# Mutating a minibinder against a TolC family protein

The target was a TolC family protein from Aphanizomenonaceae.

Target sequence: MREAKLNLQQSEGDTQGRIQQAKSNVAAAKAQLLQTQAQVKQTEAEVKLARINSDRYAQLIKEGAINQQQFDQSQTTLETAIATLEARKAAVNAAKEQLARISHKRKKLFIKSKTKEVYLIHK

Starting binder sequence: SSTEEAKKNILEILSELLEDVGELRKEVKDDAEDLKKELDDLESDIKKLQKEVKKPDVDIGKAIKKLADVIKTDDELMKAVASQ

Every structure and every verdict on binding here came from computational prediction, not from measurement.

1. The first trial was I64V, in helix 3 of the binder, where the isoleucine lay against target residues V118, Y119 and H122. Modeling suggested that the binder lost affinity for the target, so the starting design remained the current lead. The variant could not be placed reliably on the target. Valine is only one carbon smaller, which hinted that this patch needed the full reach of isoleucine.

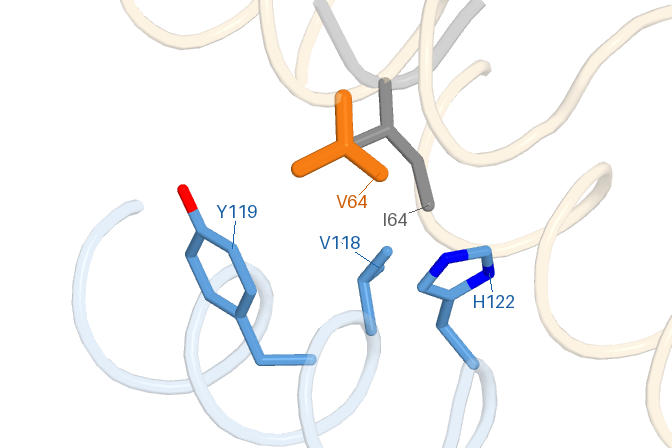
Binder mutation I64V beside target V118, Y119 and H122, with the old side chain in gray, the new one in orange and target residues in blue. Only one of the repeated predictions is pictured each time, with dashes for its possible hydrogen bonds; the text counts only contacts that most of the models share.

2. I13G removed a helix 1 side chain that nestled among the target's I111, K114 and T115. The variant was expected to fall far short of the current lead in binding, and it was dropped. No dependable complex emerged. Glycine probably left a hole in the nonpolar packing, and its flexibility may also have weakened the helix.

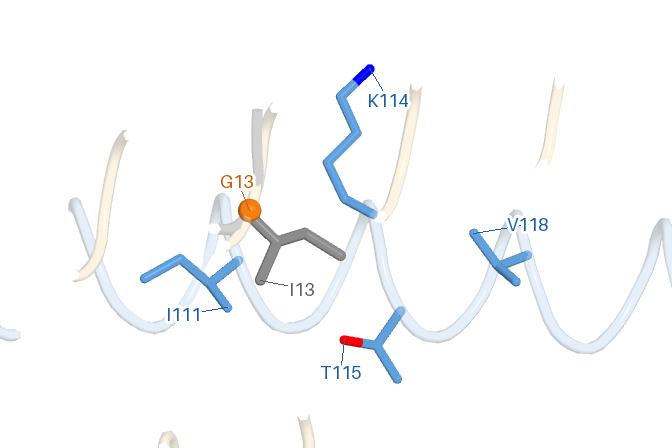
I13G with target residues I111, K114, T115 and V118.

3. I64T returned to the isoleucine that contacted target V118, Y119 and H122. The predicted outcome was a less stable complex, and the mutation was not kept. The binding geometry was uncertain. Threonine is branched like valine but carries a hydroxyl, so the shortcoming the two shared was plausibly too little nonpolar bulk.

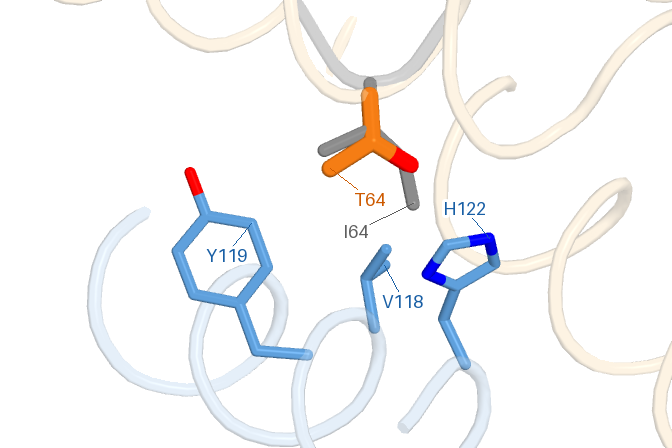
I64T with target residues V118, Y119 and H122.

4. E27V replaced a helix 1 glutamate that was hydrogen-bonded to the target's H104. Per the model, it probably impaired recognition of the target, and E27 stayed. There was no trustworthy structure to inspect, but a valine side chain cannot hydrogen-bond to histidine and is less comfortable in a helix. Either could have contributed.

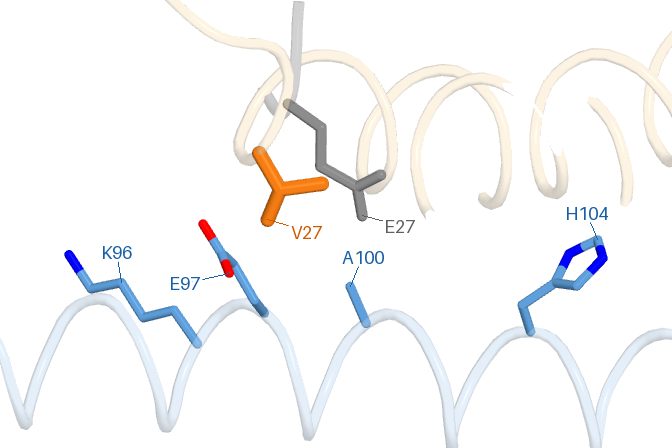
E27V with target residues K96, E97, A100 and H104.

5. D20N altered a helix 1 aspartate that hydrogen-bonded to target H104 and lay against target K107, forming a salt bridge with it. The prediction was that binding would probably be compromised, so the current lead stood. The variant's contacts could not be assigned with confidence. Asparagine keeps roughly the size of aspartate and can still hydrogen-bond, which pointed to the missing negative charge as the likely cause.

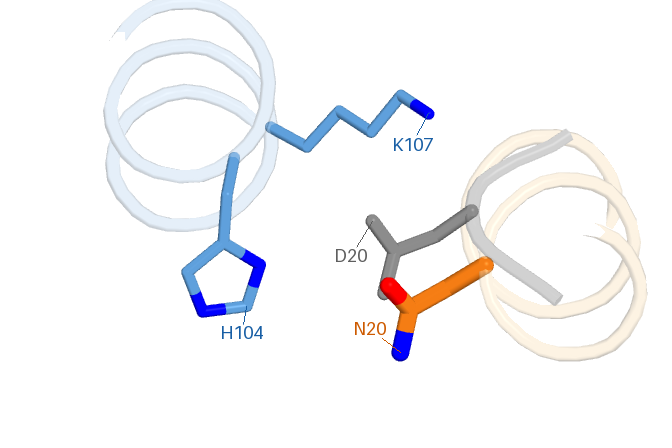
D20N with target residues H104 and K107.

6. E16K+M78L changed helices 1 and 3 together. Binder E16 had formed a salt bridge with target R106 and touched F110 and I111, while binder M78 had rested on target H104 and K108. Compared with the current lead, the pair was predicted to reduce affinity, and neither mutation was retained. No convincing bound arrangement was found. A lysine near the target's R106 and K107 might have been repelled, but its effect could not be separated from that of the leucine.

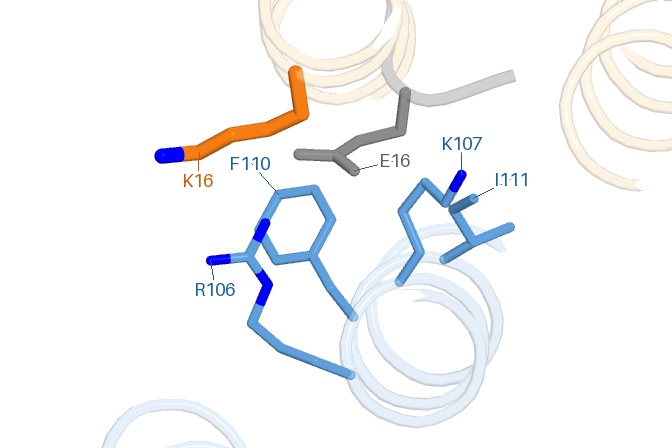
E16K with target residues R106, K107, F110 and I111.

7. E16T changed that same glutamate alone, the one paired with target R106 and lying over F110 and I111. Modeling suggested that the binder gained affinity, and this variant became the current lead. T16 gave up the salt bridge and sat against the target's K107, F110 and I111. A compact, uncharged side chain with a methyl group may have suited this largely nonpolar spot better than a carboxylate, which is costly to shield from water.

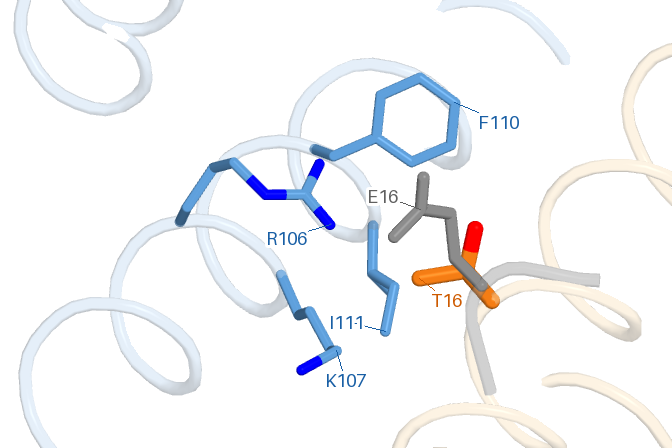
E16T with target residues R106, K107, F110 and I111.

8. E12H exchanged a helix 1 glutamate that formed a salt bridge with target K114. The variant was expected to bind much less well than the current lead and was set aside. H12 leaned on target F110 and no longer paired with K114. Apparently the aromatic contact was a poor substitute for an acidic residue near this lysine-rich surface.

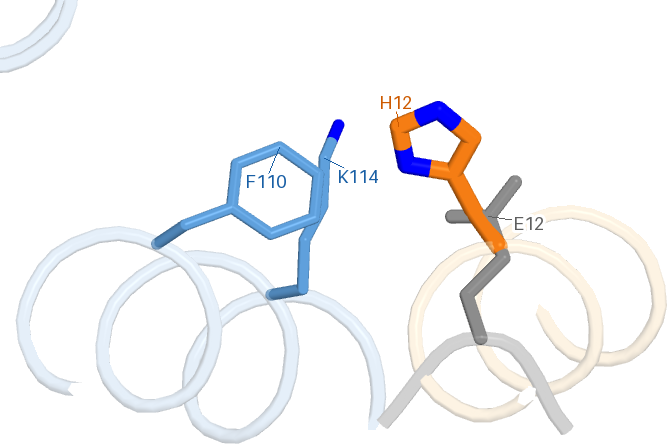
E12H with target residues F110 and K114.

9. E5A trimmed a glutamate near the start of helix 1 that touched target I121. The computed outcome was a complex of about the same stability, so the current lead kept E5. Alanine still reached I121, and binder N9 picked up a hydrogen bond to target E117. The carboxylate at position 5 therefore seemed dispensable, although the new bond could have masked a small loss.

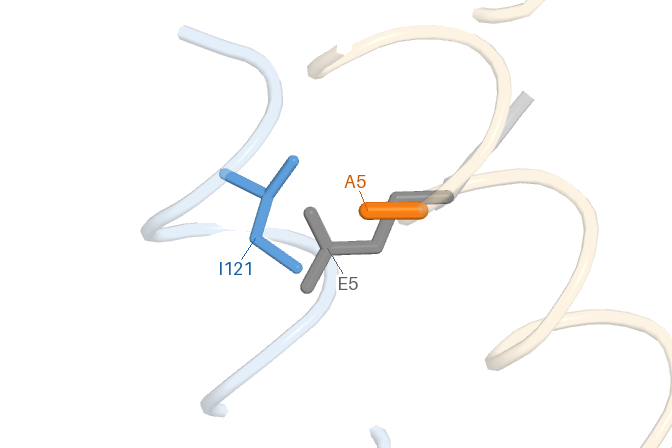
E5A with target residue I121.

10. D75L put leucine in place of the helix 3 aspartate that formed an ion pair with target K108. Per the model, recognition of the target was probably severely impaired, and the mutation was discarded. The variant had no well-defined position on the target. Leucine presumably left K108 without its countercharge and brought a greasy group into a polar site.

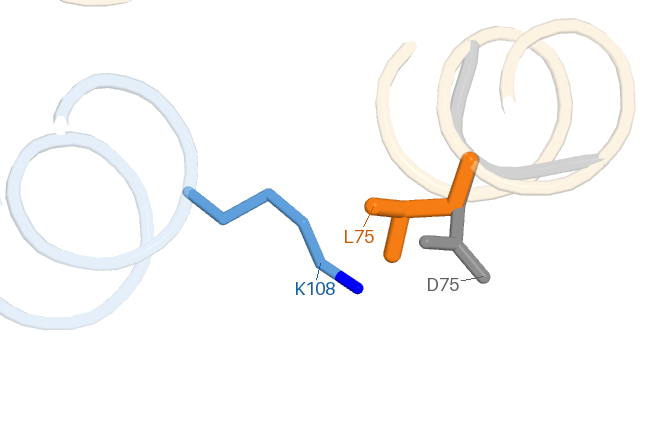
D75L with target residue K108, the variant superimposed on the earlier design's pose.

11. E23D shortened a helix 1 glutamate that, in the current lead, made a salt bridge with target K107. The prediction was that binding would probably be improved, and the current lead became E16T+E23D. D23 kept the salt bridge, binder D20 regained the one it had made with K107 in the starting design, and binder E12 came to rest on target F110. The shorter acid may have held the lysine where both aspartates could share it.

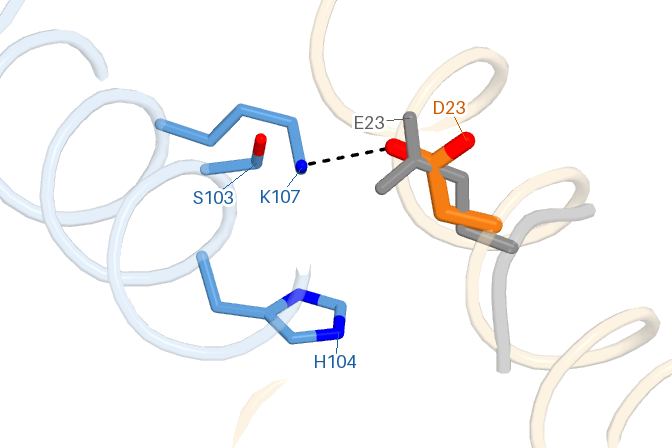
E23D with target residues S103, H104 and K107.

12. N9I+D20E made two changes in helix 1. Binder N9 had only grazed target K114, E117, V118 and I121, whereas binder D20 held target H104 by a hydrogen bond and K107 by packing and a salt bridge. Relative to the current lead, the pair was predicted to enhance affinity, and both mutations were carried forward. I9 settled against K114 and E117, and E20 preserved the aspartate's interactions while also lying against H104. Closer packing at either site could have explained the gain, so neither could be credited alone. Binder E12 lost its salt bridge to target K114, suggesting that this bridge was not the whole explanation for trial 8.

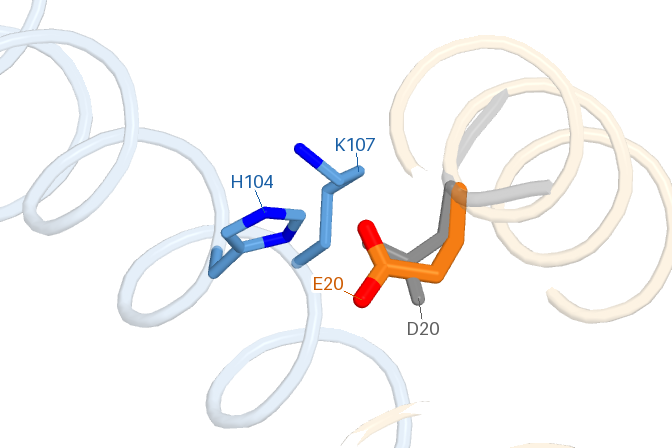
D20E with target residues H104 and K107.

13. I13Y introduced an aromatic ring where isoleucine fitted among target I111, K114 and T115. Modeling suggested that the binder lost a great deal of affinity, and I13 was retained. No reliable placement was obtained, but tyrosine was probably too bulky for the space. Taken with the glycine result, this implied a site closely matched to a medium-sized aliphatic side chain.

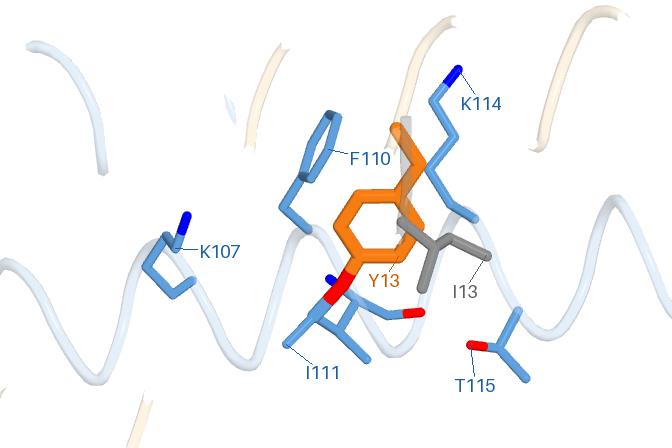
I13Y with target residues K107, F110, I111, K114 and T115.

14. S2V changed a serine at the binder's N-terminal end that just brushed target I121. The variant was expected to roughly equal the current lead in binding, and it was not adopted. Valine did make fuller contact with I121. Packing at this edge of the interface may simply have counted for little, as E5A had also hinted.

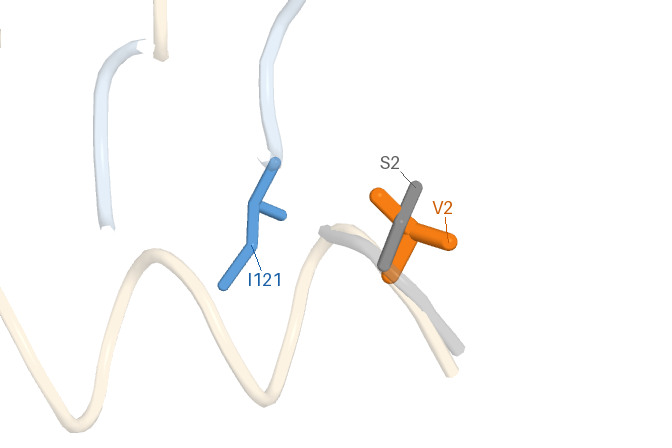
S2V with target residue I121.

15. I10K replaced a helix 1 isoleucine that sat on target V118. The predicted outcome was a strongly destabilized complex, and the current lead was unchanged. The model gave no credible bound structure. Lysine likely disrupted a hydrophobic contact while adding positive charge opposite an already basic target helix.

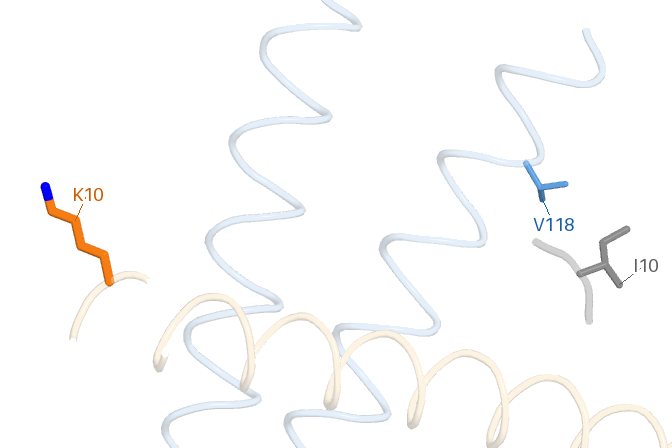
I10K with target residue V118, the variant superimposed on the earlier design's pose.

16. L24M+I64G altered a helix 1 leucine that touched target H104 and the helix 3 isoleucine that now lay against target Y119 and H122. Compared with the current lead, the pair was predicted to reduce affinity sharply, and it was rejected. Neither new residue kept a consistent contact with the target. Binder I9 gained a contact with target V118, but binder I13, I60 and I71 lost theirs with target T115, H122 and I111, respectively, as though the binder had shifted. The earlier losses at position 64 made glycine the likelier cause, although L24M was never tested alone.

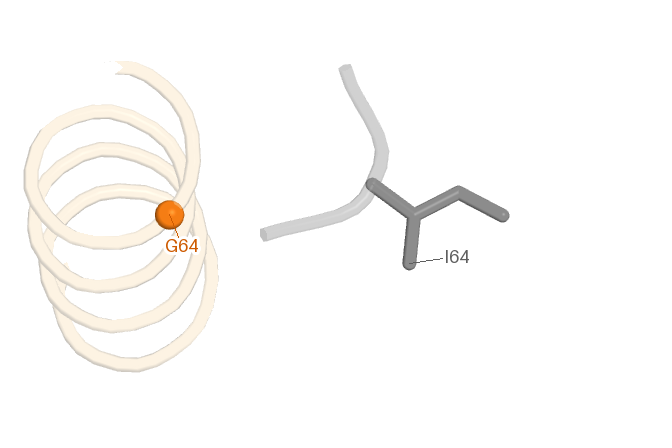
I64G with the old binder superimposed on the new pose and no target residue near enough to be drawn.

The best design overall was the one from trial 12, carrying N9I+E16T+D20E+E23D. It was predicted to bind far better than the starting design, and its interface was modeled with confidence.

Final binder sequence: SSTEEAKKIILEILSTLLEEVGDLRKEVKDDAEDLKKELDDLESDIKKLQKEVKKPDVDIGKAIKKLADVIKTDDELMKAVASQ

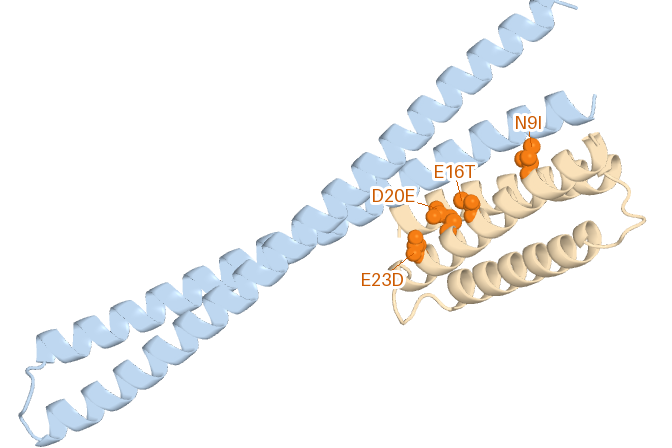
The whole final complex, with the target in pale blue, the binder in pale orange and the side chains that differ from the start as orange spheres.

Taken together, the predictions favored a binder whose helices 1 and 3 laid well-fitted aliphatic side chains along the target from I111 to H122. Isoleucine was preferred to every replacement tried at binder positions 10, 13 and 64. Next to this core, threonine did better than glutamate at position 16, facing target F110 and I111. Isoleucine at position 9 was favored in combination with glutamate at 20.

Around the target's H104, K107 and K108, the predictions favored acidic binder residues: E20 and D23 for K107, E20 and E27 for H104, and D75 for K108. Length mattered as well as charge, since aspartate outperformed glutamate at 23. Glutamate was also much preferred to histidine at binder position 12, while the mutations at positions 2 and 5 made little difference. The changes to avoid, by these predictions, were shrinking I13 or I64, crowding position 13 with an aromatic ring, putting a positive charge at position 10, and stripping the carboxylate from position 12, 20, 27 or 75.